# Redesigning a nanobody against an Immunity protein 30 domain

Our target is an Immunity protein 30 domain-containing protein from Bacillales.

Target sequence: MKLVEKLNSIFSMDDEVEKENAIEAIGDILEYGGLDTNEIIEGVNSLISYVVLEKNDTLKESILHTINNAIVYQNVAAEISLDVFIPYISSLKVEYLTYVISFLGFSGNHKYVPILETFLIHPSKEIQEAAKEALSEIKYRNSNIKE

Starting nanobody, numbered sequentially rather than by an antibody scheme: EVQLVESGGGLVQPGGSLRLSCAASGRTDSTRIMAWFRQAPGQEREFVAGIYLRGGTTLYADSVRGRFTNSRDNSKNTLYLQMNSLRAEDTAVYYCAAADWRGPFILSLLSNYDYWGQGTLVTVSS

Folding the sequences together gives this model.
């Protein structure tokens, strides 16, 4: 069964605890690897589209953690639809915003520099540090490409 | 419950190399990130390099990129920092740190780390 199909089945569940546990199990699979890269990208894009609409804080965190595992362990951040987060970024609680800032950094995409720079003066020290790390990562990846 | 012991520090000439080791013991199966920090005399502790243990993804401070390399021995519970092209400004006590913290893993954020080693001194001097 393809990852997207498995995710569609999980998100159709009525029981929020079962759904959360199933999402966490997907996160474990993405941490260990073994899936086709295109399957991972499609699955992660599905997770992103779901999480921006999710109202349950516990489930939202589980979905973000699962996306994080794919980005960190499968190196797909440059290939996934991170722009979907941008309209929602100003309304995210600190812990969720920290995830998204990290994702933008791993993407290596220079287009996110302006929004990341706005976070350097954020009231939360955690957000400031996340933005610094994300900006450093984008700078590094672009300097390796451009010399 | 996780113990970290650094080794491999010493005196080295500018341009030289050293390899630091951080041996982890105790309940390490839940540990997700490890990092190297350093503290020069009169300075605050600063991030050097960090790693996500399962995937091996590594981030580096800008000042060490291209010169330092994190690596891990899969058969040992040991993190290595290979330091090449050493400079006088690399002189510091180097600390290993680890965390069980779920994420997001901001590797450079000092407060994310729960476990710390005692440090190993690196002196770069002619």
């Amino acid at each position: 069964m393809k990852l997207v199909e498995k995710l569609n089945s999980i998100f159709s569940m009525d029981d929020e605890v079962e759904k959360e546990n199933a999402i966490e199990a997907i996160g474990d699979i993405l941490e260990y690897g073994g899936l086709d890269t295109n399957e991972i990208i499609e699955g992660v894009n599905s997770l992103i589209s779901y999480v921006v609409l999710e109202k349950n804080d516990t489930l939202k965190e589980s979905i973000l953690h699962t996306i994080n595992n794919a980005i960190v362990y499968q190196n797909v951040a440059a290939e996934i639809s991170l722009d979907v987060f941008i309209p929602y970024i100003s309304s995210l609680k600190v812990e969720y915003l920290t995830y998204v800032i990290s994702f933008l950094g791993f993407s290596g995409n220079h287009k996110y520099v302006p929004i990341l720079e706005t976070f350097l003066i954020h009231p939360s020290k955690e957000i400031q540090e996340a933005a610094k790390e994300a900006l450093s990562e984008i700078k590094y990846r672009n300097s390796n490409i451009k010399e | 419950e996780v113990q970290l012991v650094e080794s491999g520090g010493g005196l080295v000439q500018p341009g030289g190399s050293l390899r630091l080791s951080c041996a982890a013991s105790g309940r390490t199966d839940s540990t997700r990130i490890m990092a190297w920090f350093r503290q020069a005399p009169g300075q605050e502790r600063e991030f050097v390099a960090g790693i996500y243990l399962r995937g091996g993804t590594t981030l580096y401070a800008d000042s060490v990129r291209g010169r330092f390399t994190n690596s891990r021995d899969n058969s040992k519970n040991t993190l290595y920092l290979q330091m090449n092209s050493l400079r006088a400004e690399d002189t510091a006590v180097y600390y290993c740190a680890a965390a069980d913290w779920r994420g997001p893993f901001i590797l450079s954020l000092l407060s994310n780390y729960d476990y710390w080693g005692q440090g190993t001194l690196v002196t770069v001097s002619s």

Every structure and binding outcome here is a computed prediction, not a laboratory measurement.

## G103->I and P104->L

In this model, G103->I with P104->L appears to leave the nanobody worse at binding the target. In the parent, our starting design, these CDR3 residues lie near target Y99: G103 grazes it, and P104 rests against it and target T98. The mutant has no reliable placement. The larger side chains may crowd the loop, but we can't say which matters more.

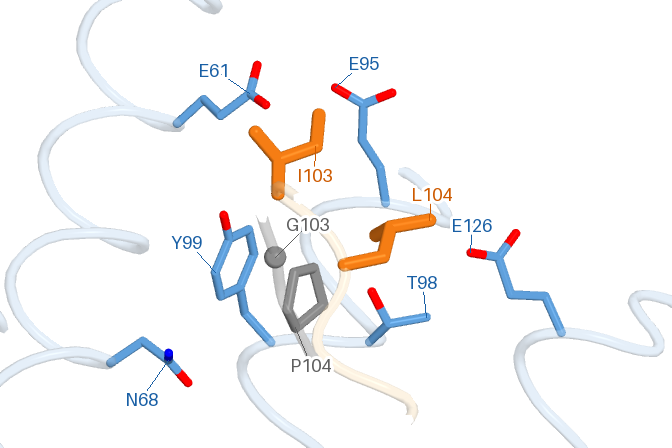
G103->I and P104->L near target T98 and Y99, with old side chains in gray, new ones in orange and target residues in blue. Here and below, any dashes link polar atoms that lie close in one sampled model; the description keeps to bonds found in a majority of the models.

## P104->G and L107->N

The changes: P104->G and L107->N, both in CDR3. The predicted hold on the target: looser. Glycine removes the ring that meets target T98 and Y99, and probably makes the loop floppier. Binder L107 hydrogen-bonds to target E133 through its backbone, which asparagine could also do, though the mutant's position is too uncertain to check.

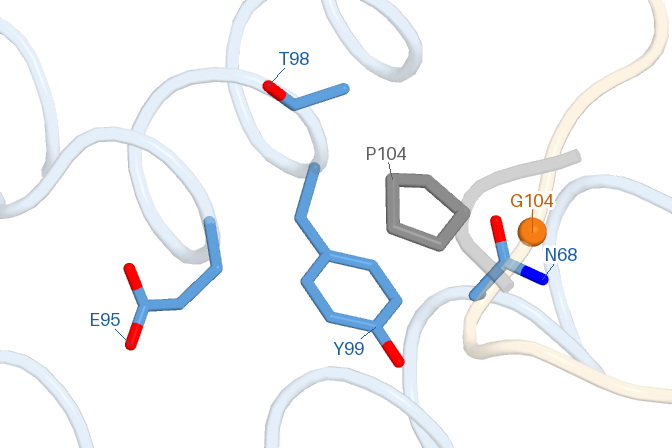
P104->G laid onto the parent's pose, beside target N68, E95, T98 and Y99.

## G55->P and I106->G

Predicted affinity for the G55->P, I106->G mutant goes down. In the parent, G55 of CDR2 only brushes target Y73, while I106 of CDR3 fits against target T98 and A130. No convincing complex emerges for the mutant. Proline may strain CDR2, and glycine may leave a hole where isoleucine sits.

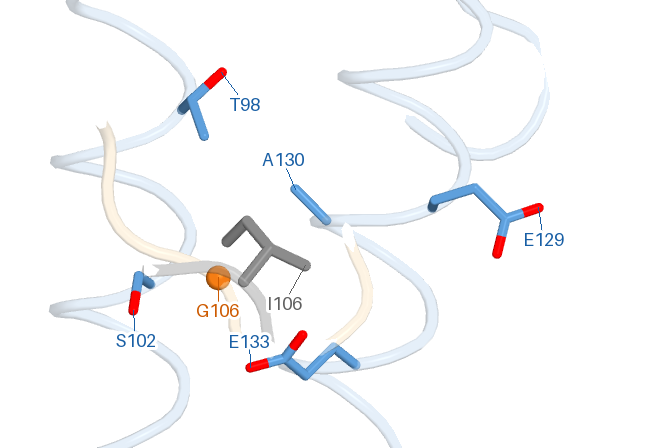
I106->G among target T98, S102, E129, A130 and E133.

## R102->Y

Engineered into the parent, R102->Y is predicted to loosen binding. This CDR3 arginine forms salt bridges with target E24 and E61 and lies against target H65. With tyrosine, the nanobody finds no dependable position. A neutral, rigid ring presumably suits this acidic patch less than a flexible, positive chain does.

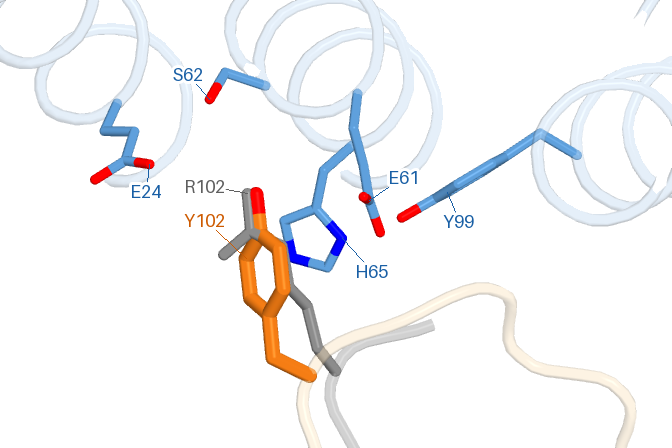
R102->Y beside target E24, E61 and H65.

## R54->F and R102->Y

What R54->F with R102->Y does to modelled binding, relative to the parent, is reduce it. R54, in CDR2, lies across target E31, Y32 and Y73, pairing with the glutamate and hydrogen-bonding to Y32. Phenylalanine can make neither polar interaction. Still, the mutant's contacts are unresolved, and R102->Y is unfavorable alone, so we learn little about position 54.

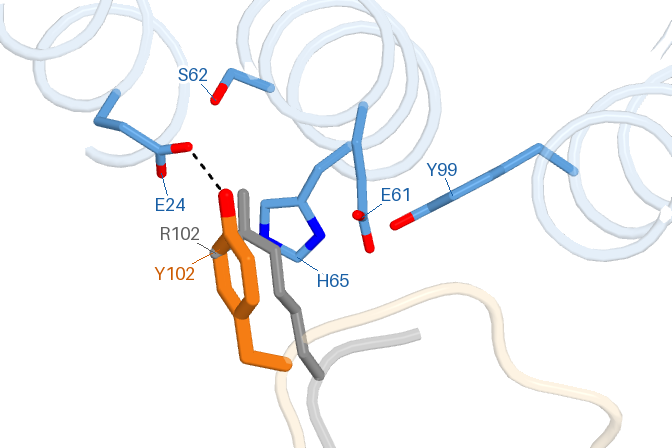
The R102->Y change of this double mutant, with target E24, E61 and H65.

## L59->R and L107->M

The L59->R, L107->M mutant is expected to bind more strongly than the parent. L59, in CDR2, puts a hydrocarbon against two target carboxylates, E133 and E137. Arginine instead forms a salt bridge with E137 and leans on target F106. In CDR3, M107 keeps the backbone hydrogen bond to target E133. Binder T57 also gains contact with target F106, and binder I106 with target E129.

Charge matching is a plausible explanation, although the two changes aren't tested separately. This mutant becomes the parent.

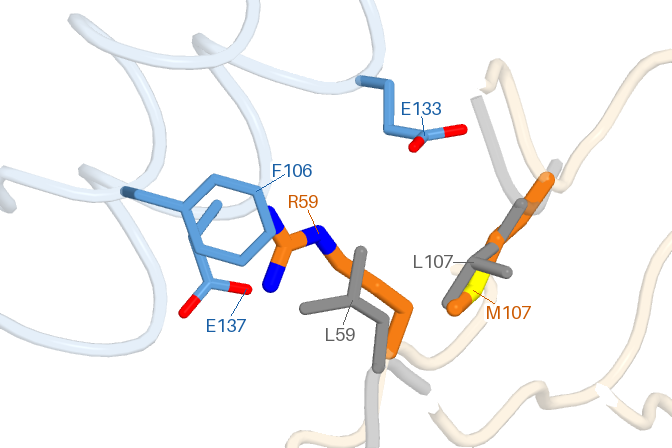
L59->R and L107->M with target F106, E133 and E137.

## R32->L

In the model, R32->L appears to make the nanobody better at binding the target. R32, in CDR1, has a salt bridge to target E31, whereas leucine makes no lasting contact at all. The contacts don't explain the gain, and they remind us that a salt bridge need not be a net benefit. We carry L32 forward.

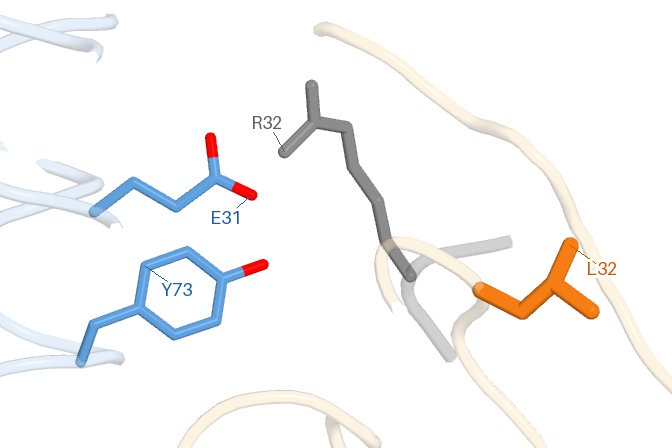
R32->L near target E31 and Y73.

## R54->T, R59->N and R102->Q

The changes: R54->T, R59->N and R102->Q. The computed grip on the target: far looser. In the parent, each arginine faces target glutamates: R54 pairs with E31, R59 with E133 and E137, and R102 with E24 and E61. The replacements are all shorter and neutral, and the mutant can't be placed with confidence. Losing so much positive charge against an acidic surface is a likely cause.

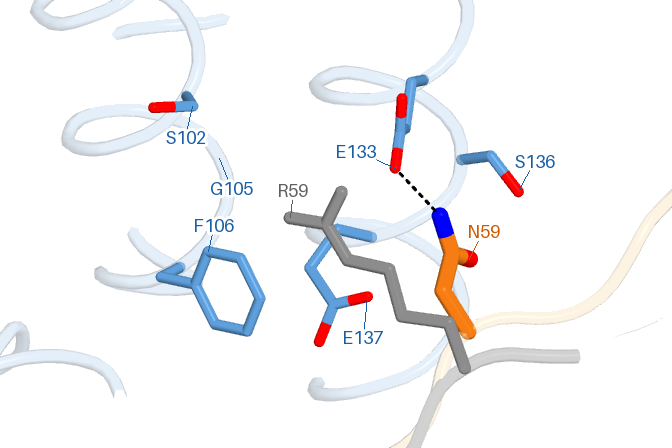
R59->N beside target F106, E133, S136 and E137.

## Y52->F, F105->R and S108->H

Predicted affinity for the Y52->F, F105->R, S108->H mutant drops sharply. In the parent, Y52 of CDR2 touches target V72. In CDR3, F105 skims target E133, while S108 hydrogen-bonds to it through both backbone and side chain. Histidine may not fit where that small hydroxyl does, but with three changes and no trustworthy structure, that remains a guess.

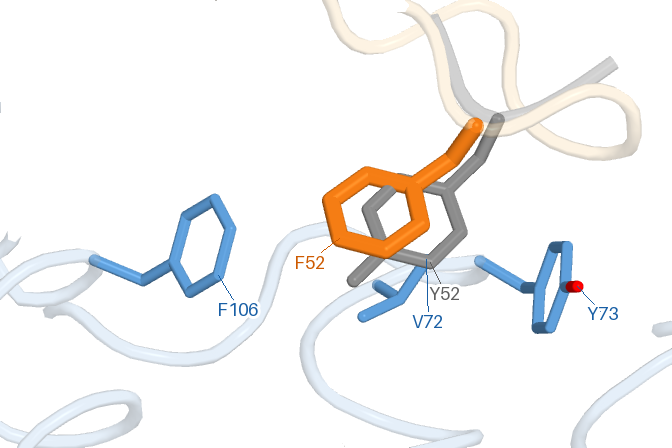
Y52->F with target V72, Y73 and F106.

## R54->K and G103->N

Built into the parent, R54->K and G103->N greatly loosen predicted binding. Lysine keeps the charge but lacks the flat guanidinium group that R54 brings to target E31, Y32 and Y73. Asparagine adds bulk where binder G103 passes close to target E61, H65 and Y99. The mutant settles into no clear arrangement, and either change could be responsible.

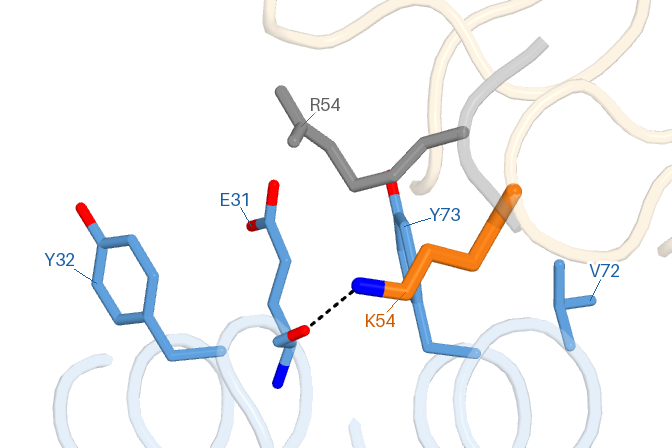
R54->K next to target E31, Y32, V72 and Y73.

## L32->R, Y52->V and T58->E

What L32->R, Y52->V and T58->E together do to computed binding is improve it. R32 returns, along with its salt bridge to target E31. In CDR2, V52 meets both target V72 and Y73, where the parent's tyrosine meets only V72, and position 58 makes no persistent contact before or after.

CDR3 shifts its contacts too. F105 now nestles against target V72 and F106 and makes a backbone hydrogen bond to target S102, while I106 lets go of target E126 and E129. Perhaps the smaller valine makes room for F105, though we can't credit one change. All three pass into the new parent.

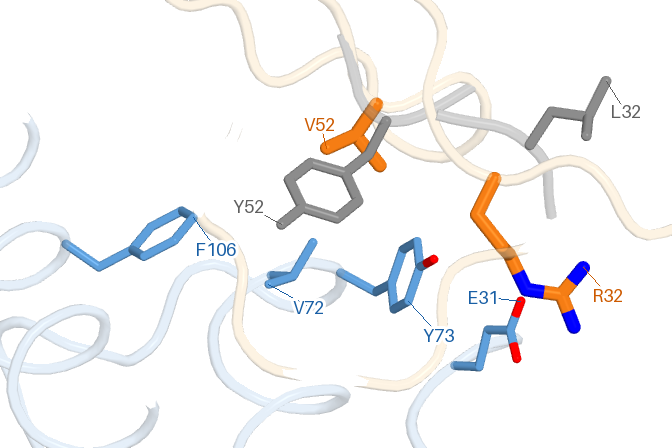
Y52->V and L32->R with target E31, V72, Y73 and F106.

## R54->E, T57->N and G103->N

We expect the R54->E, T57->N, G103->N mutant to bind much more weakly than the parent. R54->E turns the partner of target E31 into a like charge. T57->N alters a CDR2 residue that rests on target F106, and G103->N adds a side chain near target N68 and Y99. Repulsion and crowding are both plausible, but we have no credible complex to inspect.

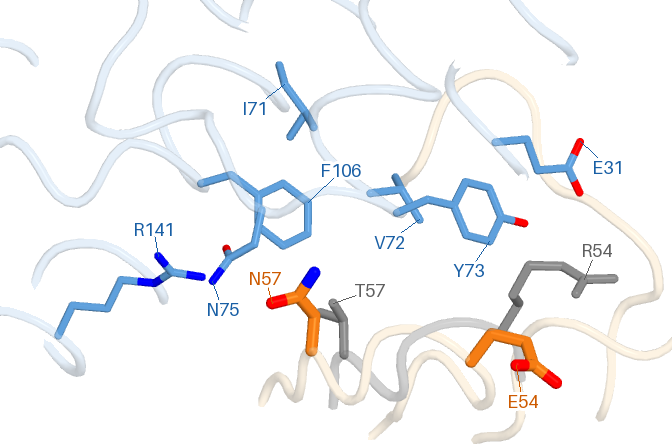
T57->N and R54->E near target E31, V72, Y73 and F106.

## T31->I and R102->K

In this model, T31->I with R102->K seems to leave the nanobody better at binding. Position 31, in CDR1, has no regular target contact with either side chain. K102 gives up arginine's salt bridges to target E24 and E61 and only grazes target H65 and Y99. Binder L109 also loses its contact with target E129.

These losses don't account for the improvement, but they suggest that the salt bridges at 102 are dispensable, at least while the positive charge remains. Both changes stay.

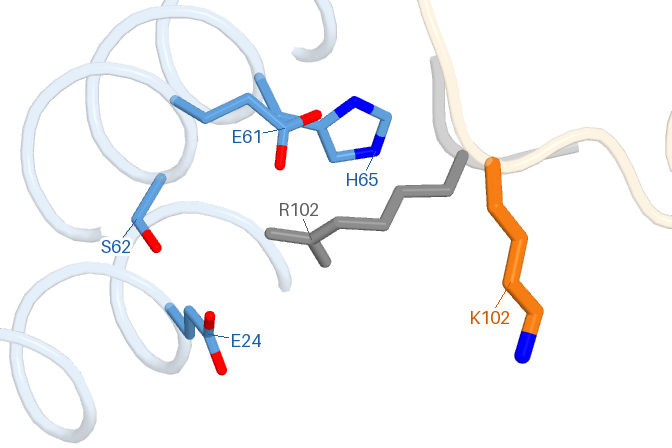
R102->K beside target E24, E61, S62 and H65.

## G103->N

The change: G103->N, on its own. The predicted hold: far looser. The parent's glycine has only glancing contact with target H65, N68 and Y99, yet with asparagine the nanobody has no well-defined position. CDR3 probably needs glycine's small size or backbone freedom here. This change could also be enough to explain the two earlier mutants containing it, so they tell us little about R54.

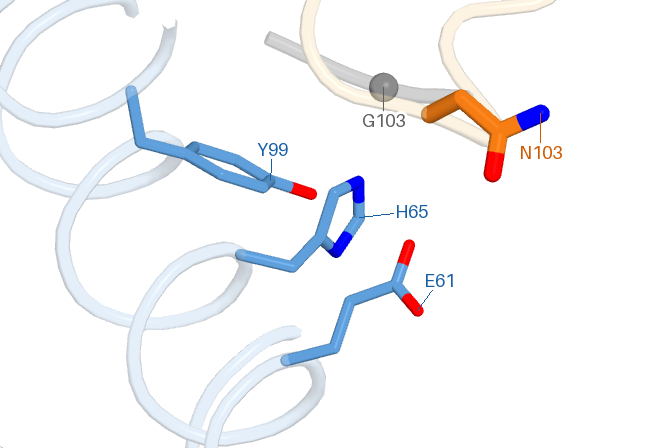
G103->N near target E61, H65 and Y99.

## R59->Y

Modelled affinity for the R59->Y mutant falls. Tyrosine still lies against target F106 but loses arginine's salt bridges to target E133 and E137. Framework R65 also loses its bridge to E137, and binder F105 its backbone bond to target S102, although binder I106 now touches that serine. Packing alone seems insufficient at position 59, which supports a role for the charge.

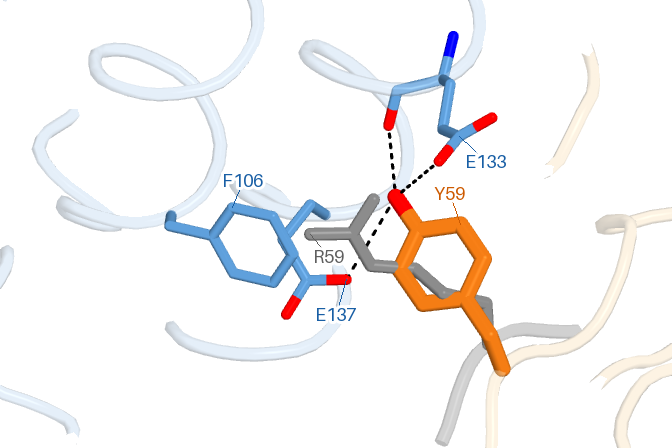
R59->Y with target F106, E133 and E137.

## R59->L and I106->G

Introduced into the parent, R59->L and I106->G are predicted to loosen binding severely. Leucine can't pair with target E133 and E137, and glycine removes the side chain that sits against target T98, E126 and A130. The mutant's placement is uncertain, but it probably gives up an electrostatic anchor and a packing anchor together. We keep the parent.

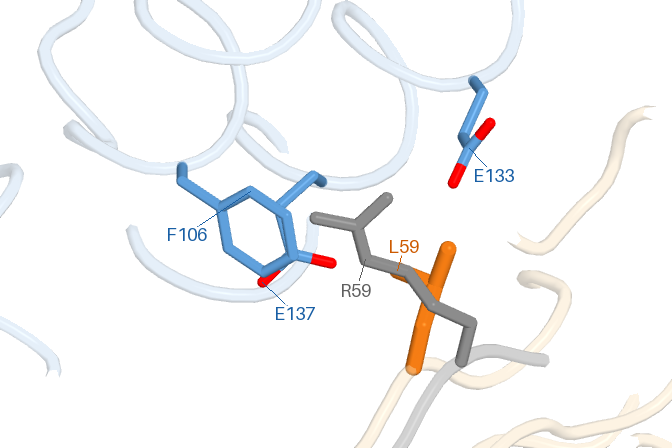
R59->L beside target F106, E133 and E137.

## The final design: T31->I, Y52->V, T58->E, L59->R, R102->K and L107->M

Our best design is the parent that emerges from T31->I and R102->K. It is predicted to bind far better than the starting nanobody, with a confidently modelled interface.

Final sequence: EVQLVESGGGLVQPGGSLRLSCAASGRTDSIRIMAWFRQAPGQEREFVAGIVLRGGTERYADSVRGRFTNSRDNSKNTLYLQMNSLRAEDTAVYYCAAADWKGPFIMSLLSNYDYWGQGTLVTVSS

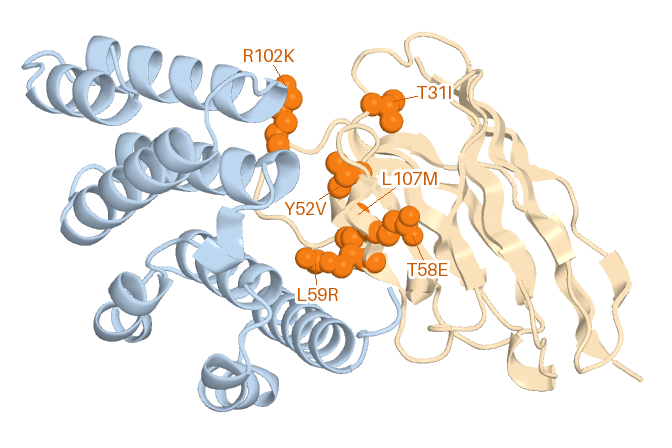
The final complex, with the target in pale blue, the nanobody in pale orange and side chains that differ from the start as orange spheres.

So what does this target want? The predictions favor positive charge facing its glutamates, most clearly arginine at binder position 59, which reaches target E133 and E137 while resting on F106. On that same target helix, binder M107 and S108 hydrogen-bond to E133, framework D62 and R65 bond to S136, and R65 also meets E137 and Y140.

They also favor close packing. Binder V52 and R54 cover the patch formed by target Y32, V72 and Y73, and the ring of binder F105 meets target V72 and F106. In CDR3, P104 sits on target T98 and Y99, with hydrophobic I106 against T98, E126 and A130, and L109 against E126.

Not every salt bridge appears necessary: R32's can go, and K102 serves without one. What the predictions discourage is replacing G103, putting tyrosine at 59 or 102, neutralizing several interface arginines at once and, on the evidence of combined changes only, giving up P104 or I106.